Biochemist: The target is a Thoeris anti-defense Tad2 family protein from Ligilactobacillus salivarius: MYINQAVKKALKSRKGMTRENMDLILFPTSSDFGCILVVPYEKSDIPITSVRWNPKAEDLLADDWKAL

The starting binder is this nanobody, numbered sequentially along its chain: QVQLVESGGGLVQPGGSLRLSCAASGFPPGEFSKYDMGWFRQAPGQGLEAVAAINRGGGGTYYADSVKGRFTISRDNSKNTLYLQMNSLRAEDTAVYYCAAVGIRGGNILNAEFYWGQGTLVTVSS

The two are predicted to dock like this:
Amino acid sequence: MYINQAVKKALKSRKGMTRENMDLILFPTSSDFGCILVVPYEKSDIPITSVRWNPKAEDLLADDWKAL
Amino acid sequence: QVQLVESGGGLVQPGGSLRLSCAASGFPPGEFSKYDMGWFRQAPGQGLEAVAAINRGGGGTYYADSVKGRFTISRDNSKNTLYLQMNSLRAEDTAVYYCAAVGIRGGNILNAEFYWGQGTLVTVSS
């Protein structure tokens, strides 16, 4: 699905969203942070709360988004 | 099985303080410490706002700019409990506050687990 559909579903489910082959979960919020990164705990040496998602144009245009 | 239950909400005057607790039950022994946790809030007619988050080990904390310097997130993995100390409360802090936990077992995001509490109401009013 496209990102706008994925965001709408993720806001209702409160379980986040991802793309095909994306190794993390995006948790959309209505706060000034936008989307929170949720990283697998094997990779948790990266602070998930200190990094906002910075999308590329291809992420915004993709049709392989899914809500969890 | 897993349940998150918030407590500590209530009515408080501007400038006051509250401490929220989130008690987790139903996790297998030692599993609570494998989840990242956070506090979220929602005021009537508003979207869900991230307030604060804490990594599973307690070393990484995050705060919304609107609460920095006033709120402190902490966790006690031995008691399976998450806390939010709220100081210098303002009317705009009025919301239902939710506790959340998230974990991704074995590095596979398709096995992600999300748990949410039912919420506790915080009202800041003169």
């Amino acid at each position: 699905m496209y990102i706008n559909q994925a965001v709408k579903k993720a806001l209702k489910s409160r379980k986040g969203m991802t793309r095909e082959n994306m190794d993390l979960i995006l948790f959309p919020t209505s706060s000034d942070f936008g989307c929170i990164l949720v990283v697998p705990y094997e990779k948790s040496d990266i602070p998930i709360t200190s990094v906002r998602w910075n999308p590329k144009a291809e992420d915004l245009l993709a049709d392989d988004w899914k809500a969890l | 099985q897993v349940q998150l239950v918030e407590s500590g909400g209530g009515l408080v005057q501007p400038g006051g303080s509250l401490r929220l607790s989130c008690a987790a039950s139903g996790f297998p022994p030692g599993e609570f410490s494998k989840y990242d946790m956070g506090w979220f809030r929602q005021a009537p007619g508003q979207g869900l706002e991230a307030v604060a988050a804490i990594n599973r080990g307690g070393g990484g904390t995050y705060y919304a700019d609107s609460v920095k310097g006033r709120f402190t997130i902490s966790r006690d993995n031995s008691k399976n409990t998450l806390y939010l100390q709220m100081n210098s409360l303002r009317a705009e802090d009025t919301a239902v506050y939710y506790c959340a936990a998230v974990g991704i077992r074995g590095g596979n995001i398709l096995n992600a687990e999300f748990y949410w509490g039912q919420g506790t109401l915080v009202t800041v009013s003169s």

Structural biologist: Every structure and outcome here is a computational prediction about the interface, not a laboratory measurement.

Biochemist: The first candidate carries Pro28Ser, Ile104Val and Phe114Tyr. The binder's Pro28, in CDR1, has no steady contact. In CDR3, Ile104 rests on target Val38, Val39 and Pro40, and Phe114 on target Lys15 and Ile25. What happens to the strength of the complex?

Structural biologist: It is predicted to fall sharply, so the starting nanobody remains the working design. No reliable bound structure emerges, leaving no contacts to show which mutation matters.

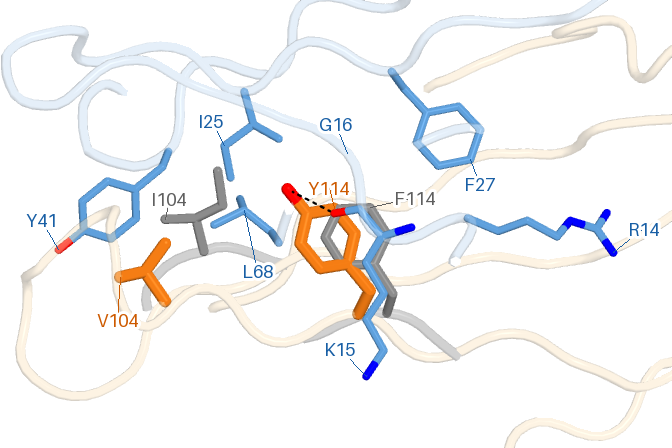
Phe114Tyr and Ile104Val near target Lys15, Ile25 and Tyr41, with old side chains gray, new ones orange and target residues blue. Each close-up shows one of several predicted models, with close polar atoms joined by dashes; only those that persist from model to model count as bonds in the text.

Biochemist: Next come Ala53Gly, Ile109Leu and Phe114Tyr. Ala53 in CDR2 touches target Thr49, while Ile109 in CDR3 sits among target Thr18, Asp23, Leu24, Ile25 and Pro40. Is this a favourable change?

Structural biologist: No, the prediction is strongly unfavourable, again without a dependable binding mode. Both candidates add a hydroxyl to the binder's Phe114, which may be awkward beside target Ile25, but neither isolates it.

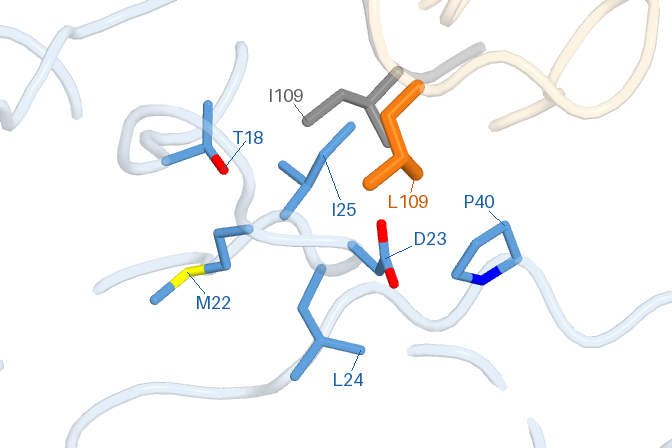
Ile109Leu among target Thr18, Asp23, Leu24, Ile25 and Pro40.

Biochemist: In CDR2, Arg56 lies against target Tyr41, and Tyr62 against target Phe33 and Thr49. Would switching to Arg56Lys, Tyr62Phe and Ile109Val improve our hit?

Structural biologist: No, it is predicted to be a lateral move, and the working design stays. Lys56 and Phe62 keep the old partners, with Phe62 adding target Ser50, and binder Ala50 gains a backbone hydrogen bond to target Ser31. The shorter Val109 loses target Thr18 and Pro40, so gains and losses may cancel.

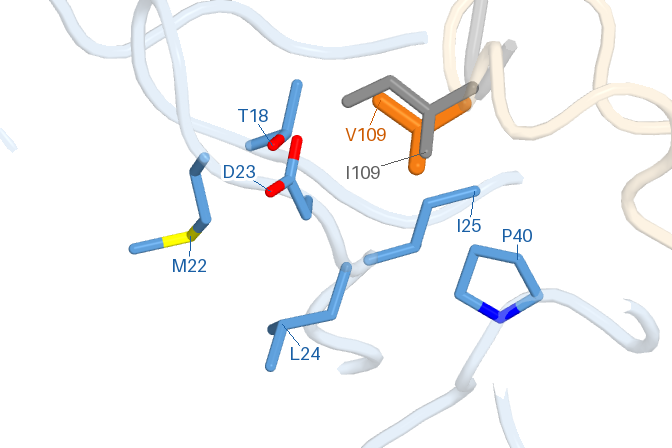
Ile109Val with target Thr18, Asp23, Leu24, Ile25 and Pro40.

Biochemist: Take Ile54Arg, Tyr62Ile and Gly107Lys. Ile54 in CDR2 has no steady partner, and Gly107 in CDR3 grazes target Pro40 and Glu42. Favourable or unfavourable?

Structural biologist: Favourable in the prediction, and all three enter the working design. Ile62 keeps target Phe33 and trades Thr49 for Val51, a plausible match for an aliphatic side chain. Binder Asn55 now hydrogen-bonds to target Thr49, and Ala50 makes its backbone bond to target Ser31, though binder Leu48 leaves target Arg14. Arg54 finds no steady partner and Lys107 still only grazes the target, but the credit cannot be divided.

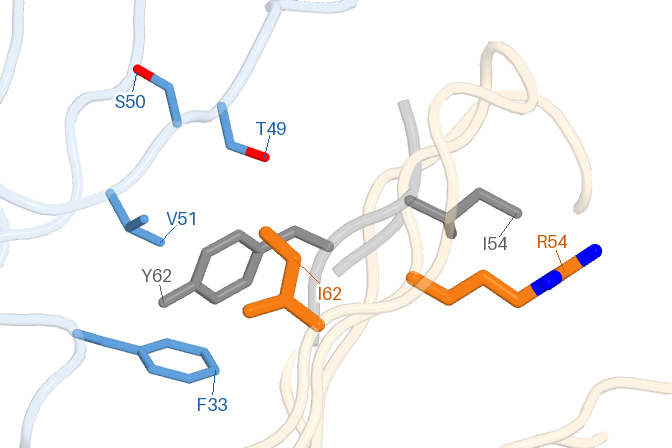
Tyr62Ile and Ile54Arg with target Phe33, Thr49, Ser50 and Val51.

Biochemist: Val102 in CDR3 touches target Val38, as Ile104 does. Will Val102Pro with Ile104Leu let the binder engage more strongly?

Structural biologist: No, it is expected to engage much less strongly. Pro102 keeps target Val38. Leu104 keeps target Pro40, exchanges Val38 and Val39 for Ile25, and forms a backbone hydrogen bond with Tyr41. Despite new contacts from binder Lys34 and Arg56, binder Asp36 and Asn55 lose their hydrogen bonds to target Thr49. A reshaped CDR3 may be unsettling its neighbouring loops.

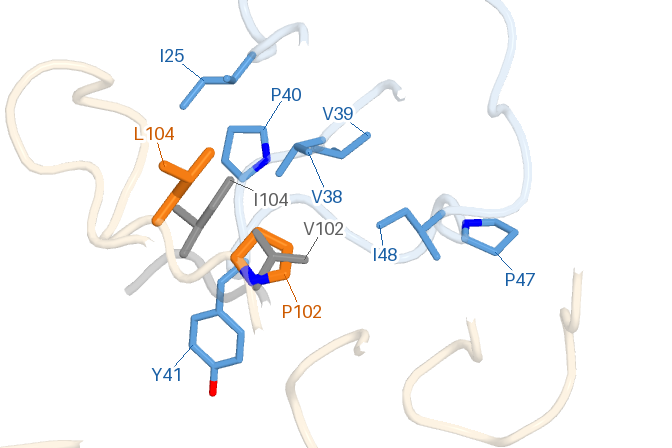
Ile104Leu and Val102Pro near target Ile25, Val38, Pro40 and Tyr41.

Biochemist: Val102Ile and Ile104Arg alter the same pair, joined by Gly106Leu at a CDR3 position with no steady contact. What do they do to the complex?

Structural biologist: They weaken it greatly in the prediction. Ile102 only skims target Val38 and Ile48, Arg104 moves to target Tyr41, and Leu106 hardly reaches target Glu42. Binder Asn55 also loses its hydrogen bond. Uncovering the target's nonpolar patch from Val38 to Pro40 is a likely cost.

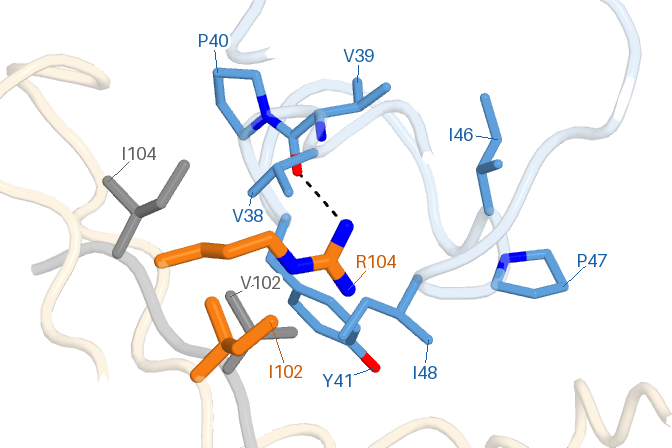
Ile104Arg and Val102Ile near target Val38, Pro40, Tyr41 and Ile48.

Biochemist: The binder's Ile109 and Phe114 both touch target Ile25. Is Ile109Ala with Phe114Tyr favourable?

Structural biologist: No, it is computed to be highly unfavourable, with no trustworthy placement on the target. Alanine removes much of a well-packed side chain, though the recurring Phe114Tyr could also be responsible.

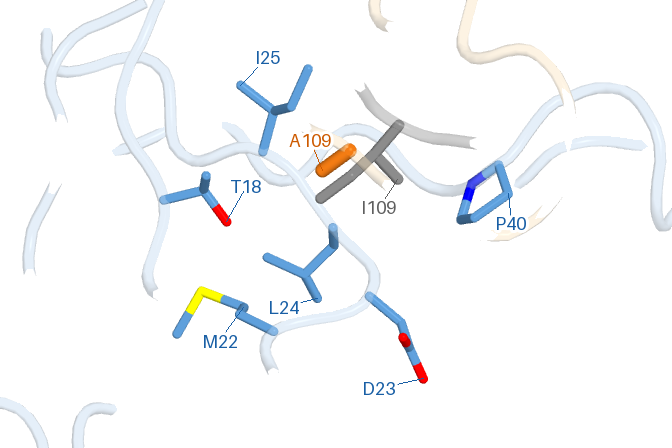
Ile109Ala among target Thr18, Leu24, Ile25 and Pro40.

Biochemist: Would Val102Phe, Lys107Ile and Ile109Val improve on the working design? Val102 sits on target Val38, Lys107 brushes target Pro40 and Glu42, and Ile109 spans target Thr18, Ile25 and Pro40.

Structural biologist: No, that is a predicted setback. Phe102 and Ile107 keep the old contacts, but Val109 again gives up target Thr18 and Pro40. Since Ile109Val also appears in a neutral candidate, another loss may matter more: the hydrogen bonds from binder Asp36 and Asn55 to target Thr49.

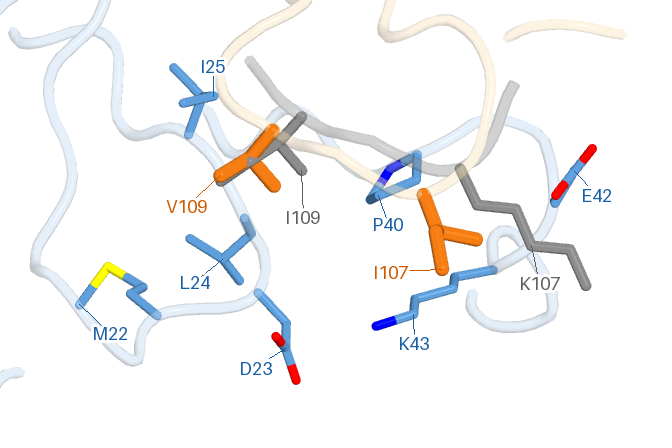
Ile109Val and Lys107Ile near target Leu24, Ile25, Pro40 and Glu42.

Biochemist: Now Ile62Leu, Ile109Leu and Phe114Trp, replacing the binder's contact with target Phe33 and Val51 and the pair on target Ile25. Favourable or unfavourable?

Structural biologist: Unfavourable, as modelled. Leu62 trades target Val51 for Thr49, and Leu109 loses target Pro40. Trp114 leaves target Ile25 for Phe27 and Val38, while keeping Lys15 and hydrogen-bonding to its backbone. All three remain hydrophobic, which suggests that shape matters too.

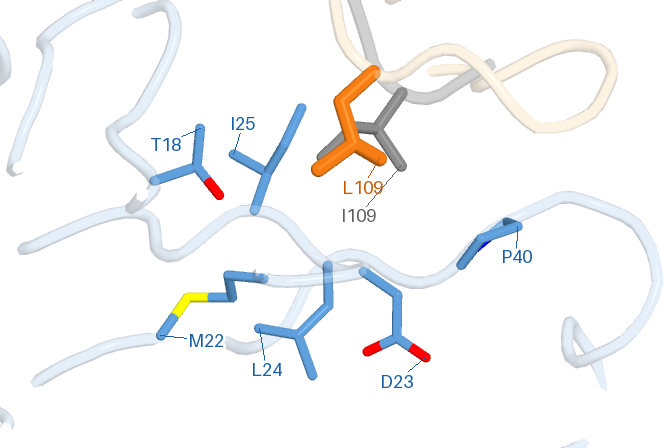
Ile109Leu beside target Thr18, Asp23, Leu24, Ile25 and Pro40.

Biochemist: Lys34 in CDR1 and Gly103 in CDR3 lack steady contacts, whereas Arg56 leans on target Tyr41. Will Lys34Gln, Arg56Ser and Gly103Tyr give a stronger hold?

Structural biologist: No, a weaker one is predicted. Gln34 and Tyr103 both reach target Tyr41, which Ser56 only brushes. Binder Asp36 and Asn55 again lose their hydrogen bonds to target Thr49, and the added packing apparently does not compensate.

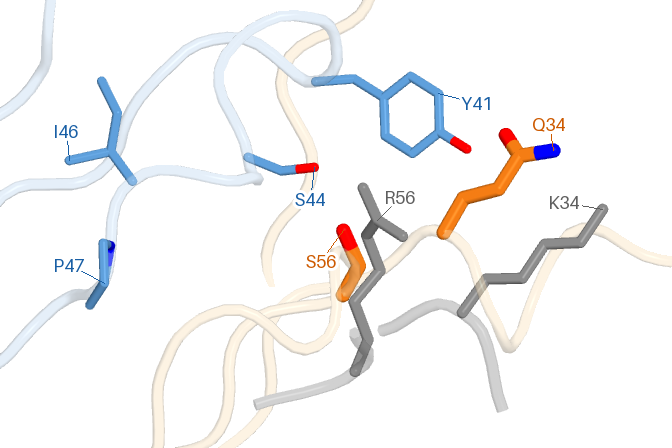
Arg56Ser and Lys34Gln near target Tyr41, Ser44 and Ile46.

Biochemist: What do Val102Leu, over target Val38, and Ile109Pro, in the site between target Thr18 and Pro40, do to binding strength?

Structural biologist: They lower it in the prediction. Leu102 scarcely meets target Val38, and Pro109 keeps target Asp23, Leu24 and Ile25 but loses Thr18 and Pro40. The original beta-branched side chains probably fit these surfaces more closely.

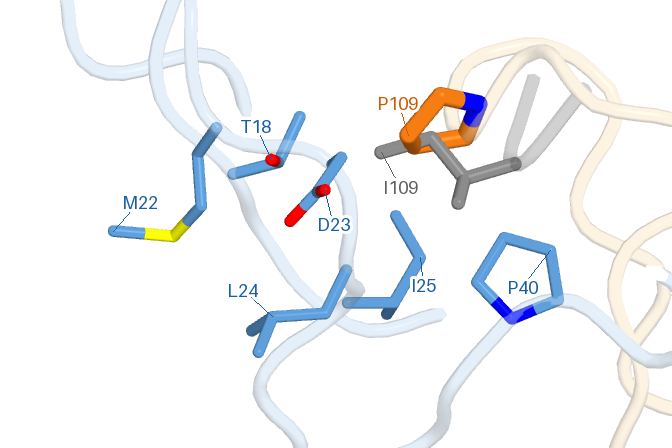
Ile109Pro with target Thr18, Asp23, Leu24, Ile25 and Pro40.

Biochemist: Are Lys34Val, Asn55Ser and Phe114Gln favourable together? Lys34 has no steady partner, Asn55 in CDR2 bonds to target Thr49, and Phe114 covers target Lys15 and Ile25.

Structural biologist: No, they are predicted to be very unfavourable, and the binding mode is unresolved. Replacing a ring with a polar amide could sacrifice nonpolar packing, and serine may be too short to reach target Thr49.

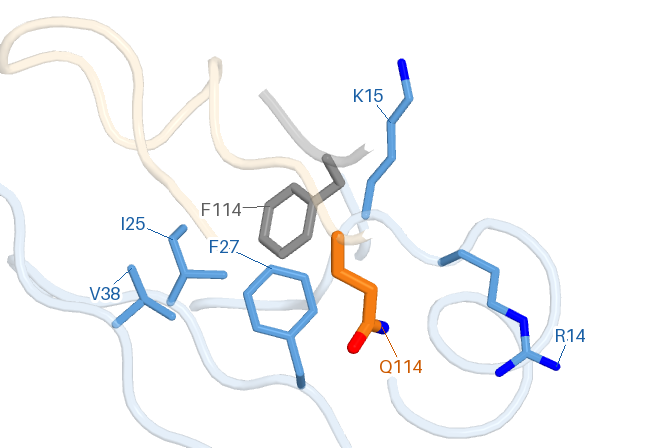
Phe114Gln near target Lys15, Ile25 and Phe27.

Biochemist: Arg54Ile restores the original residue at a position without steady contacts, and Ile104Leu changes the one on target Val38, Val39 and Pro40. Would that be an improvement?

Structural biologist: No, a setback is expected. Leu104 keeps target Pro40 and bonds to the Tyr41 backbone, but again leaves Val38 and Val39. The hydrogen bonds from binder Asp36 and Asn55 to target Thr49 also go. This echoes the earlier Ile104Leu candidate, suggesting that leucine shifts the fit, although the reversion may contribute.

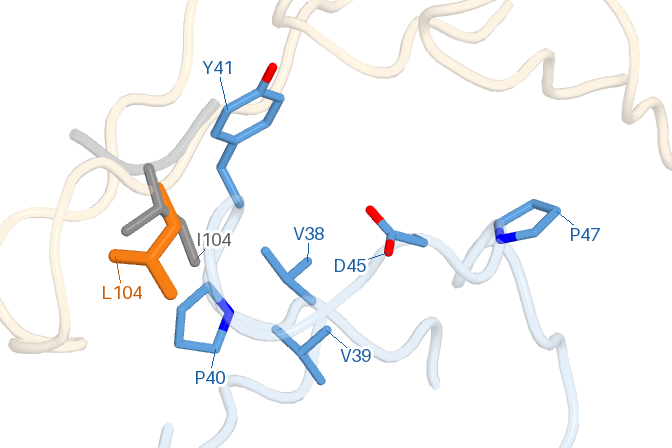
Ile104Leu beside target Val38, Val39, Pro40 and Tyr41.

Biochemist: Consider Ile62Arg, Ile104Leu and Phe114Asp, at positions touching target Phe33, Val38 and Ile25 respectively. Favourable or unfavourable?

Structural biologist: Severely unfavourable by prediction, with no credible bound arrangement. Putting charges on two largely nonpolar surfaces is probably costly, even with target Lys15 near the aspartate's position.

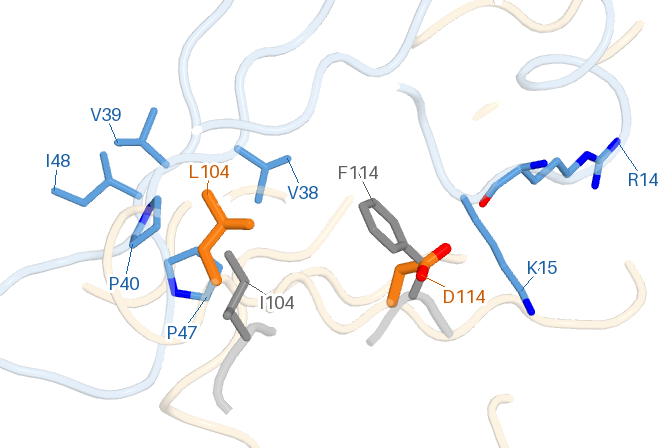
Ile104Leu and Phe114Asp, laid onto the earlier design's pose, near target Arg14, Lys15, Val38 and Pro40.

Biochemist: Will Arg56Trp, Ile62Asn and Phe114Leu engage the target more strongly? The old residues meet target Tyr41, the Phe33 and Val51 patch, and the Lys15 and Ile25 patch, respectively.

Structural biologist: No, far less strongly in the model, which cannot place the binder with confidence. Hydrophobicity alone may be insufficient at binder position 114, but the other two mutations cloud that reading.

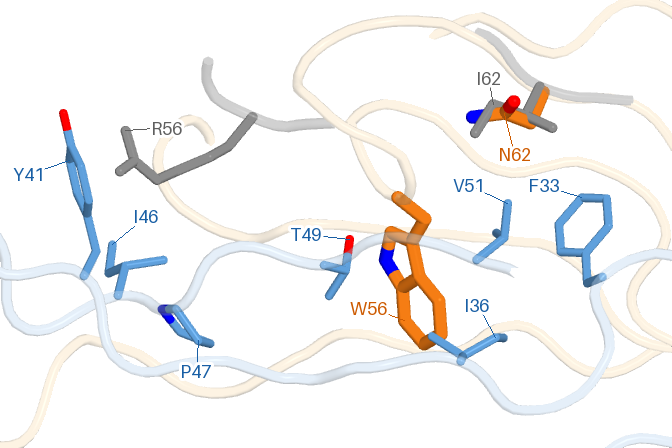
Arg56Trp and Ile62Asn, laid onto the earlier design's pose, near target Phe33, Tyr41, Ile46 and Val51.

Biochemist: In the working design, Ala53 just brushes target Phe33, and Arg56 still lies on target Tyr41. What do Ala53Ile and Arg56Val do to the complex?

Structural biologist: They are predicted to strengthen it greatly, and both join the working design. Ile53 reaches target Phe33, Ile36 and Thr49, while Val56 settles on target Ile46. Binder Asn55 now packs against target Thr49 and shifts its hydrogen bond to that residue's backbone, and binder Asp65 meets target Asp32. Isoleucine plausibly fills a hydrophobic space that alanine leaves open, though valine may share the credit.

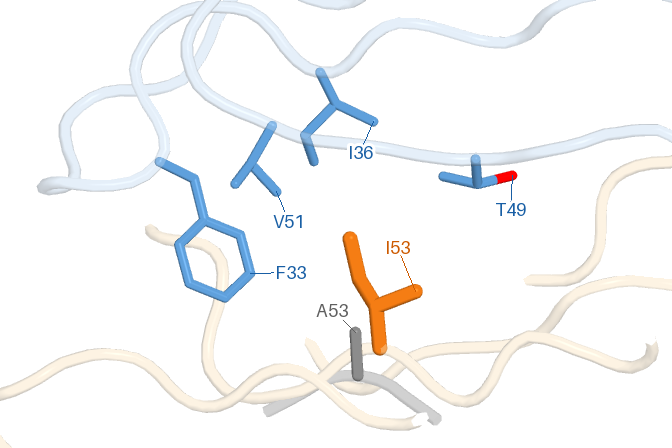
Ala53Ile among target Phe33, Ile36, Thr49 and Val51.

Biochemist: Ile53Val shortens that side chain, Gly103Phe enlarges a residue grazing target Pro47, and Phe114Arg replaces the ring on target Lys15 and Ile25. Is that favourable?

Structural biologist: No, the predicted loss is large, and no convincing complex forms. Arginine would bring positive charge near target Arg14 and Lys15, a plausible penalty, but there are no contacts to check it against.

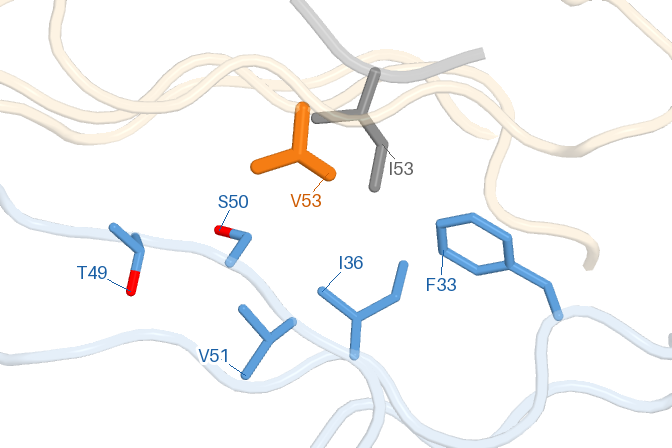
Ile53Val with target Phe33, Ile36 and Thr49.

Biochemist: Would Ile62Asn, Val102Phe and Ala112Val improve our hit? Ile62 touches target Phe33 and Val51, Val102 touches target Val38, and Ala112 in CDR3 skims target Ile25.

Structural biologist: No, it is a modelled setback. Asn62 keeps the same neighbours, Phe102 moves to target Thr49, and Val112 gains packing on target Ile25. Binder Ile53 and Asn55 stop packing against target Thr49, and Val56 leaves target Ile46. The new ring may crowd CDR2, and asparagine probably suits its nonpolar neighbours poorly.

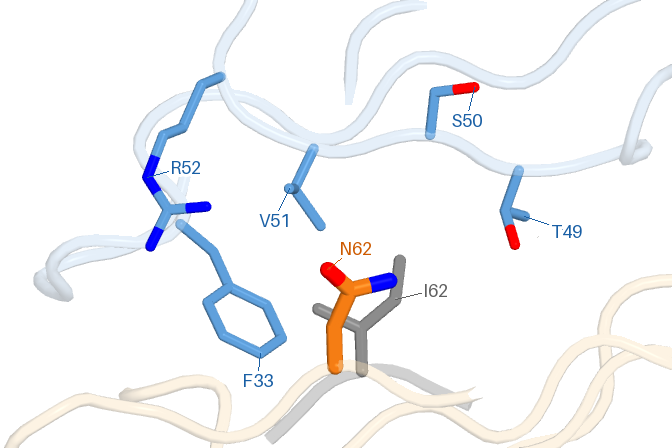
Ile62Asn near target Phe33, Thr49 and Val51.

Biochemist: Which design comes out best overall?

Structural biologist: The one carrying Ala53Ile, Ile54Arg, Arg56Val, Tyr62Ile and Gly107Lys, which is predicted to bind far better than the start: QVQLVESGGGLVQPGGSLRLSCAASGFPPGEFSKYDMGWFRQAPGQGLEAVAIRNVGGGGTIYADSVKGRFTISRDNSKNTLYLQMNSLRAEDTAVYYCAAVGIRGKNILNAEFYWGQGTLVTVSS

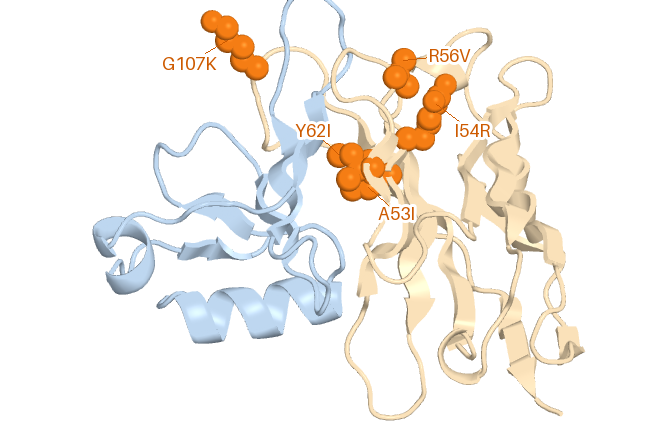
The whole final complex, with the target pale blue, the binder pale orange and side chains that differ from the start as orange spheres.

Biochemist: So what does this target want from a binder?

Structural biologist: The predictions favour closely fitted nonpolar side chains. In CDR2, that means Ile53 on target Phe33 and Ile36, Ile62 on target Phe33 and Val51, and Val56 on target Ile46. In CDR3, they favour beta-branched Val102 and Ile104 over target Val38, Ile109 reaching both target Thr18 and Pro40, and Phe114 against target Lys15 and Ile25. The unchanged framework residues Phe40, Leu48 and Trp116 cover target Phe27.

Polar contacts complete the modelled fit. Binder Asp36 and Asn55 hydrogen-bond to target Thr49, binder Leu48 and Ala50 make backbone bonds to target Ser30 and Ser31, and binder Lys107 forms a salt bridge with target Glu42 in the final complex.

The predictions argue against putting polar or charged groups on the nonpolar patches, reshaping the branched CDR3 residues, or trading the bonds to target Thr49 for contacts with Tyr41. Above all, they favour keeping the binder's Phe114: every candidate replacing it fares worse, and only the one with tryptophan retains a defined binding mode. Because the mutations always come in groups, each single-position preference remains an inference.